# Substitutions in a minibinder against a tail assembly chaperone

The target was a tail assembly chaperone with this sequence: MSDSDINEMVGSLFKELLDSVRVPEPLEVAPGLVVSNPTKKQANELMKATTEEDAQRIIFGDQFDRAMDLFDPQPIQVWNAFMEKYNEHFFRK

The starting minibinder had this sequence: SEEEDEYIAAIVELIREMIEEVQGIPDSDEAIRALARRYVDRLRARRVNSFYLYMLLGQMANDYPEELQEKIRRLPRFLIEELQ

All structures and changes in binding described here were predicted by computer, and none was measured.

## 1. Q59I

The substitution Q59I, in helix 3 of the binder, was predicted to stabilize the complex. The glutamine had made no lasting contact with the target, whereas isoleucine rested against target F91. A branched hydrocarbon suits an aromatic neighbor, so this new nonpolar contact probably helped, although several other contacts also shifted. The variant became the parent sequence, the basis for further substitutions and comparisons.

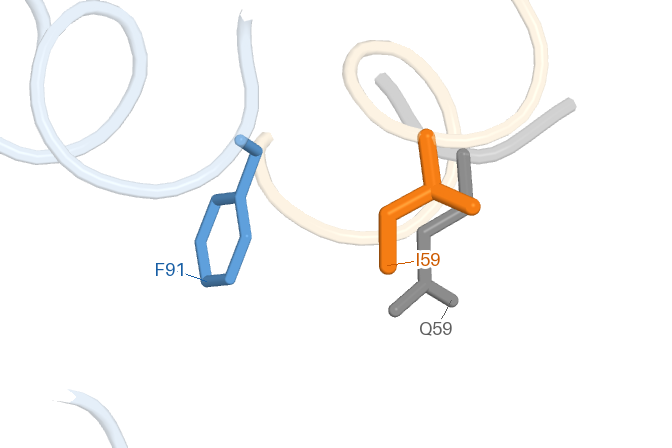
Q59I is shown beside target F91, with the old side chain in gray, the new one in orange and the target residue in blue. These views use one predicted model apiece and draw its polar contacts as dashes; the text counts only contacts that most of the models share.

## 2. R46L

In binder helix 2, R46L was predicted to make the complex more stable. Neither arginine nor leucine touched the target consistently, so the contacts did not explain the gain. L46 joined I59 in the parent sequence.

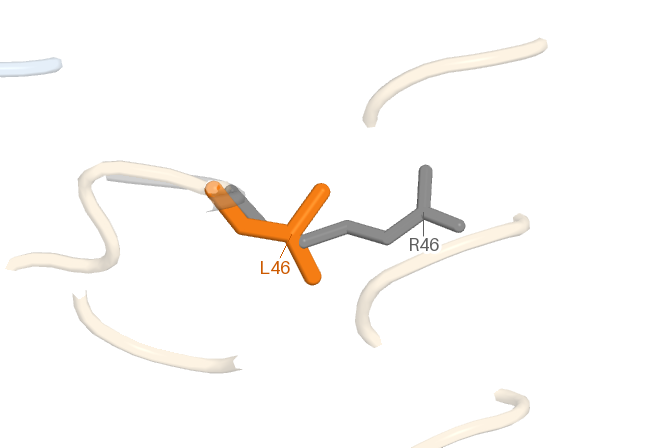
R46L is shown with no target residue near enough to draw.

## 3. I80V

I80V, in binder helix 4, left predicted stability about the same. Isoleucine had packed against target M83, while valine, one carbon smaller, only grazed target N80 and M83. The fuller contact apparently contributed little, and the parent sequence was retained.

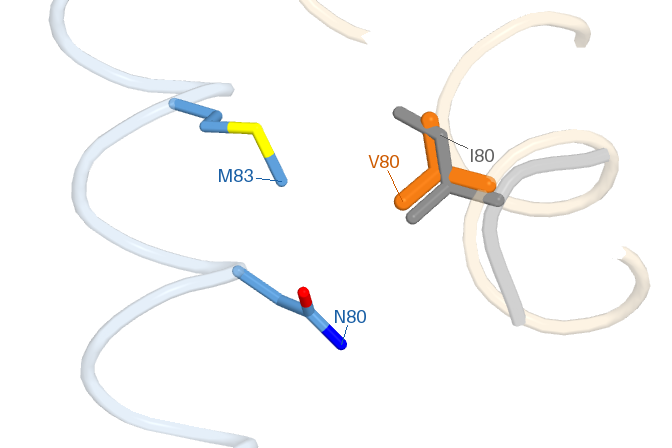
I80V is shown with target N80 and M83.

## 4. Y7R and I80V

Combining Y7R in binder helix 1 with I80V was predicted to stabilize the complex. The tyrosine had only brushed target residues M47 through T50, but arginine formed a hydrogen bond to the backbone of target A49. Valine again loosened the contact with target M83, and binder E4 lost its salt bridge to target K48.

Because I80V alone had been neutral, Y7R was the likely source of the gain. Target A49 lies in a loop, where backbone groups are often available to a long hydrogen-bond donor such as arginine. Both substitutions were carried forward.

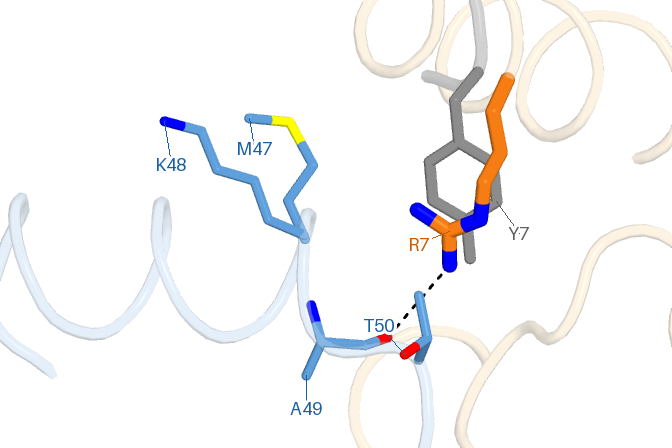
Y7R is shown with target M47, K48, A49 and T50.

## 5. E70D

The predicted stability of the complex hardly moved with E70D in binder helix 4. Both glutamate and the shorter aspartate formed a salt bridge with target R92, whose flexible side chain could presumably accommodate either length. The parent sequence kept E70.

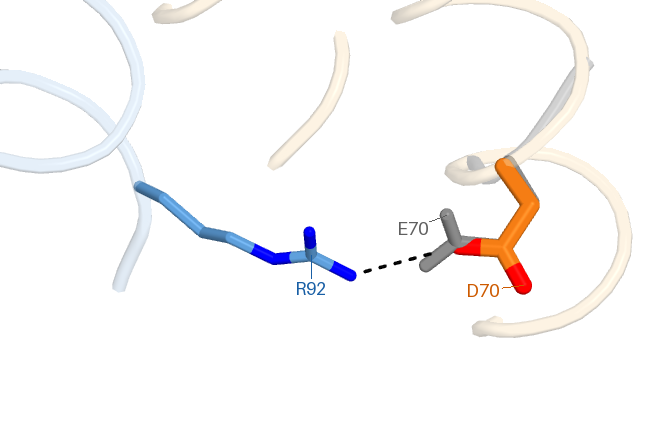
E70D is shown with target R92.

## 6. Y52F

Y52F, in binder helix 3, was predicted to be neutral. Phenylalanine lay against target L46 and M47 just as tyrosine had, suggesting that this nonpolar patch had no need of the hydroxyl. New contacts from binder R7 and I8 to target K48 brought no net benefit, and the substitution was not kept.

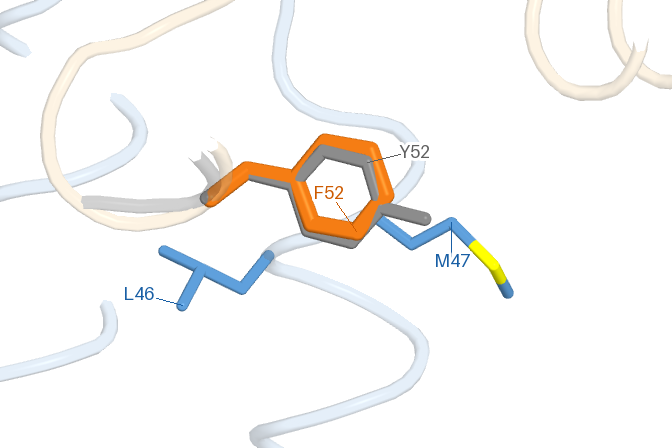
Y52F is shown with target L46 and M47.

## 7. Y54R

Y54R, also in binder helix 3, was predicted to destabilize the complex. Tyrosine had spanned M83, E84 and N87 along a target helix. Arginine packed against only M83, with a backbone hydrogen bond to N87. Nearby, binder S50, F51 and M55 lost contact with target M83, F82 and A43, respectively, although F51 gained target Q56.

A flexible, charged side chain probably covered this surface less well than a broad ring. Y54 stayed in the parent sequence.

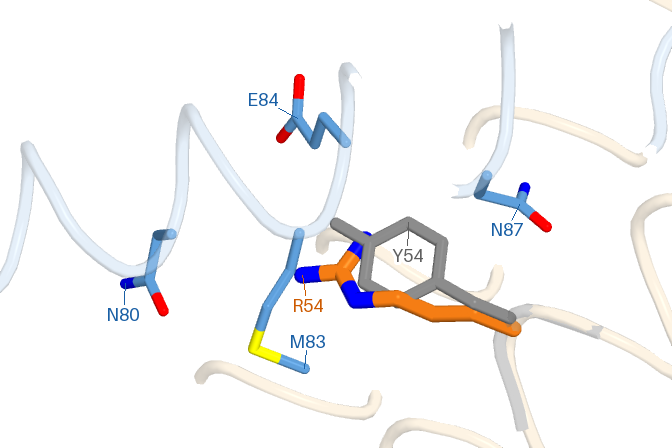
Y54R is shown with target N80, M83, E84 and N87.

## 8. N49G and Y52I

Together, N49G and Y52I were predicted to destabilize the complex severely. From the loop before binder helix 3, N49 had hydrogen-bonded to the backbone of target L46 and A49 and leaned on target A55. Glycine, which has no side chain, lost all of this and merely skimmed target E52. Binder I52 still touched target L46 and M47, but the surrounding packing changed, with binder F51 losing target L46 and F82.

The missing hydrogen bonds were a plausible cause, though this variant could not separate the two substitutions. Neither was kept.

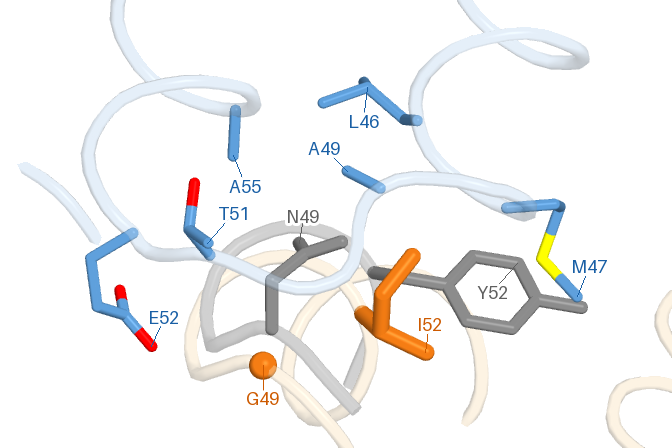
N49G and Y52I are shown with target L46, M47, A49, T51, E52 and A55.

## 9. R47Y and M55Y

The variant carrying R47Y in a binder loop and M55Y in helix 3 was predicted to form a less stable complex. Y47 still touched target T50 but lacked the arginine's hydrogen bond to it. Binder M55 had reached target A43, L46 and F91, of which Y55 retained only F91. The hydrogen bond from binder R7 also moved from the backbone of target A49 to that of K48.

A rigid ring may have fitted poorly where methionine could bend, but either substitution could have caused the loss. The parent sequence stood.

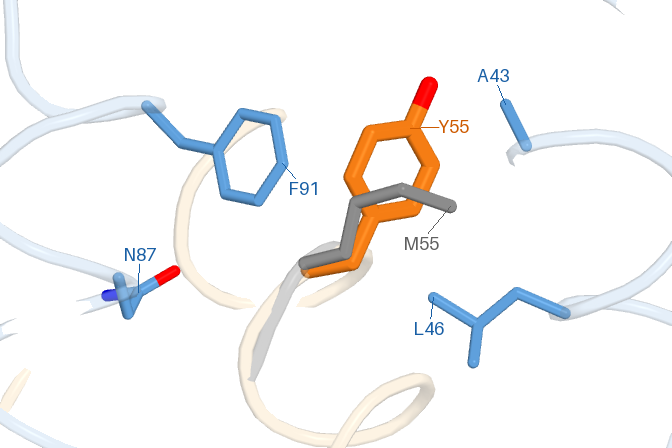
M55Y is shown with target A43, L46, N87 and F91.

## 10. I8E

I8E, in binder helix 1, was predicted neither to stabilize nor to destabilize the complex. Glutamate preserved the isoleucine's contact with target M47, perhaps through its methylene groups, and binder R7 gained a hydrogen bond to that residue's backbone. I8 was retained.

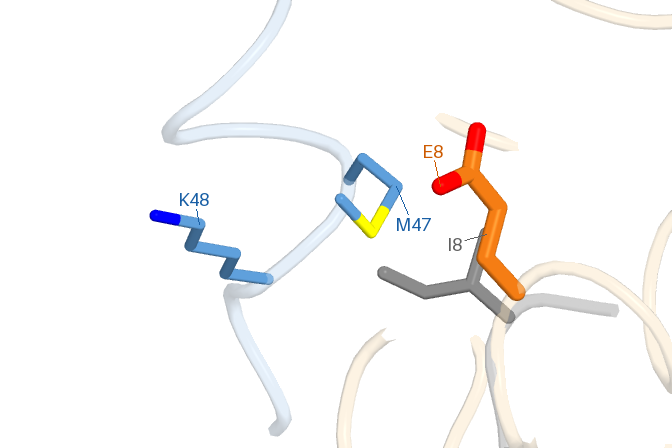
I8E is shown with target M47 and K48.

## 11. I8K

At the same position, I8K made no appreciable difference to predicted stability. Lysine also rested on target M47, and binder R7 gained the same hydrogen bond. Tolerance of both charges suggested a partly exposed site where a charged tip could remain in water. The parent sequence did not change.

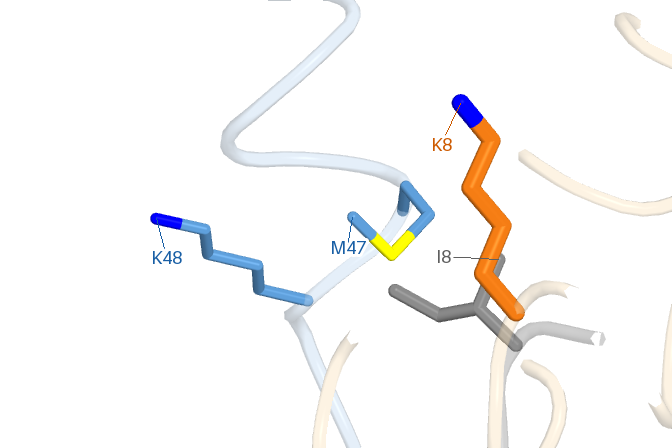
I8K is shown with target M47 and K48.

## 12. N49D

The binder loop substitution N49D was predicted to destabilize the complex greatly. Aspartate kept the contact with target A55 but lost the hydrogen bonds to the backbone of target L46 and A49. Farther away, binder Q84 lost its contact with target I76.

Asparagine and aspartate have nearly the same shape, but only asparagine has a side-chain amide that can donate hydrogen bonds to backbone carbonyls. Losing that donor, and putting a negative charge in its place, probably explained the penalty. The earlier glycine had lacked the donor too. N49 was retained.

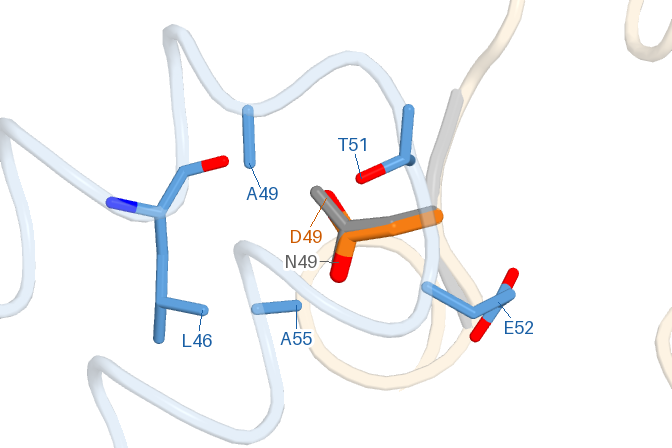
N49D is shown with target L46, A49, T51, E52 and A55.

## 13. R7E and Q84T

Pairing R7E in helix 1 with Q84T at the binder's C terminus produced a large predicted destabilization. Neither new residue held a steady contact with the target. Position 7 lost its hydrogen bond to the backbone of target A49, and position 84 lost both its packing against target I76 and its hydrogen bond to target N80. Binder E4 also parted from target K48.

Glutamate cannot replace arginine as a donor, and threonine may have been too short to reach, but their shares of the loss were unresolved. Both were discarded.

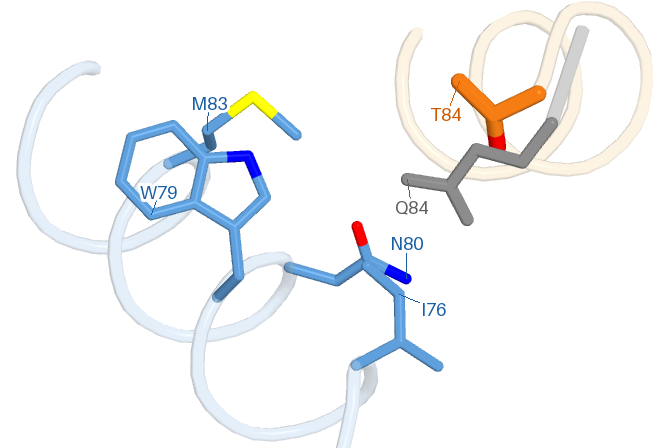
Q84T is shown with target I76, W79, N80 and M83.

## 14. L14A

With L14A in binder helix 1, the complex was predicted to be about as stable as before. Neither residue made a persistent contact with the target, consistent with a position outside the interface. The parent sequence kept L14.

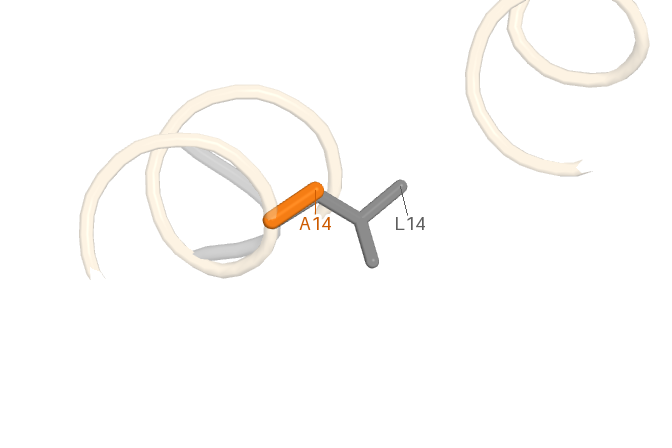
L14A is shown with no target residue close enough to include.

## 15. S50Y

S50Y, at the start of binder helix 3, had essentially no effect on predicted stability. Tyrosine traded the serine's side-chain hydrogen bond to target E52 for packing against that residue, while the backbone hydrogen bond to E52 and the contact with target M83 persisted. Binder Q84 lost touch with target I76. These changes may have balanced out, and S50 was retained.

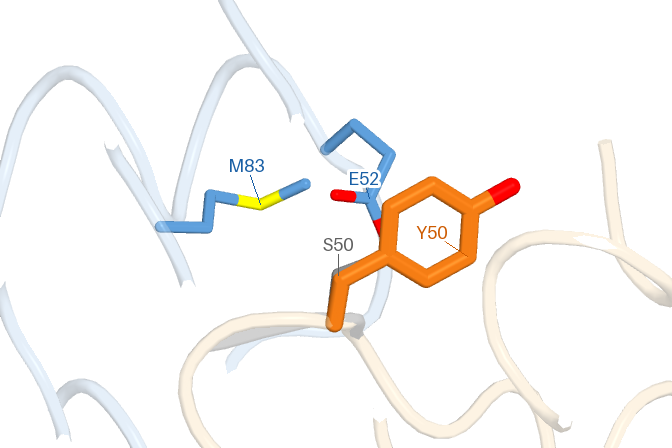
S50Y is shown with target E52 and M83.

## 16. E4A

E4A, early in binder helix 1, was predicted to leave stability much as it was. Alanine gave up the glutamate's packing against target K48, while binder R7 gained a hydrogen bond to the backbone of target M47. The lost contact was probably either minor or compensated. The substitution was not adopted.

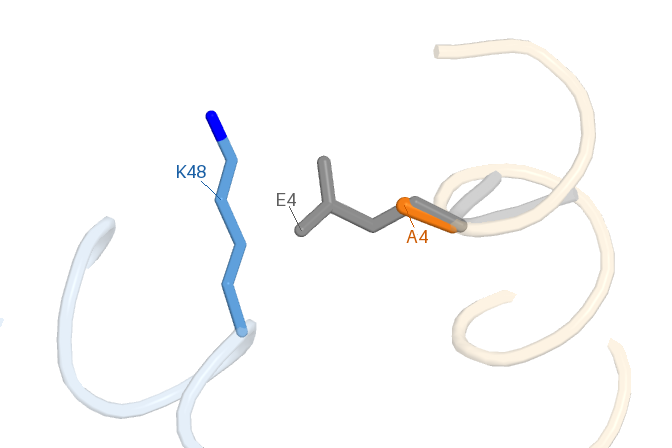
E4A is shown with target K48.

## 17. Y54W

For Y54W in binder helix 3, the prediction was no real change in stability. Tryptophan covered target M83, E84 and N87 as tyrosine had and added a backbone hydrogen bond to N87, while binder M55 lost target A43. Taken with Y54R, this suggested that the site favored an aromatic ring but gained nothing from a larger one. The parent sequence kept Y54.

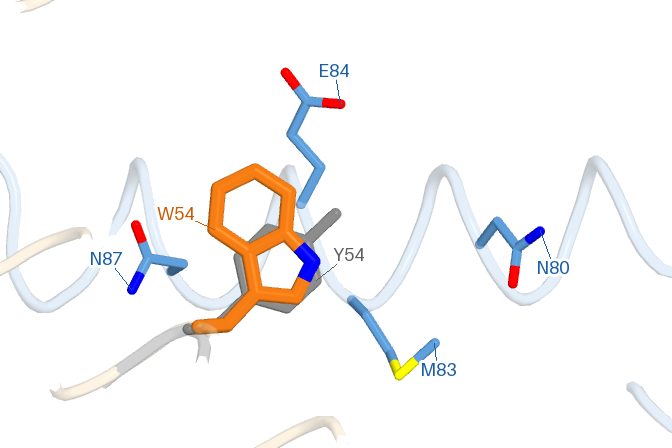
Y54W is shown with target N80, M83, E84 and N87.

## The final design and what the target favored

The best design carried Y7R, R46L, Q59I and I80V, and was predicted to form a far more stable complex than the starting minibinder, with a confidently modelled interface.

Its sequence was: SEEEDERIAAIVELIREMIEEVQGIPDSDEAIRALARRYVDRLRALRVNSFYLYMLLGIMANDYPEELQEKIRRLPRFLVEELQ

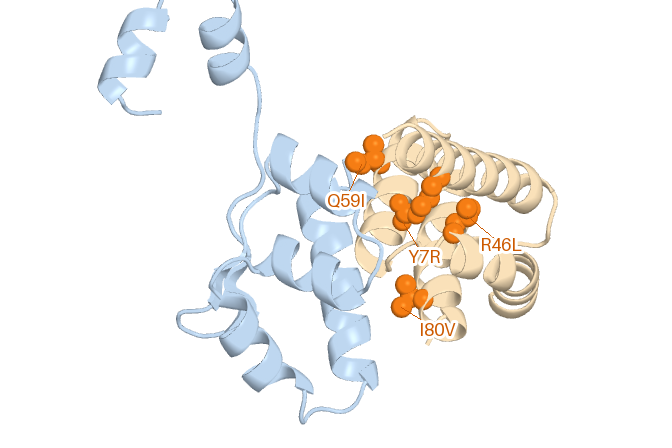
The whole final complex is shown with the target in pale blue, the binder in pale orange and the side chains that differ from the start as orange spheres.

The predictions favored a largely nonpolar face on binder helix 3. F51, which was never varied, sat among target L46, A55, I59, W79, F82, M83 and Y86. Around it, the favored binder residues were tyrosine or phenylalanine at 52, tyrosine or tryptophan at 54, isoleucine at 59 against target F91 and, less certainly, methionine at 55.

They also favored hydrogen-bond donors facing the target backbone around L46 and A49, most clearly binder N49 and probably R7. Binder R47 and Q84 seemed worth keeping for their hydrogen bonds to target T50 and N80, although each was changed only as part of a pair. Either acidic residue at binder position 70 suited target R92, and binder positions 4, 8, 14, 50 and 80 tolerated the substitutions tried.

The predictions argued most directly against aspartate at binder position 49 and arginine at 54. They also disfavored N49G with Y52I, R47Y with M55Y, and R7E with Q84T, each of which removed hydrogen bonds to the target along with some packing.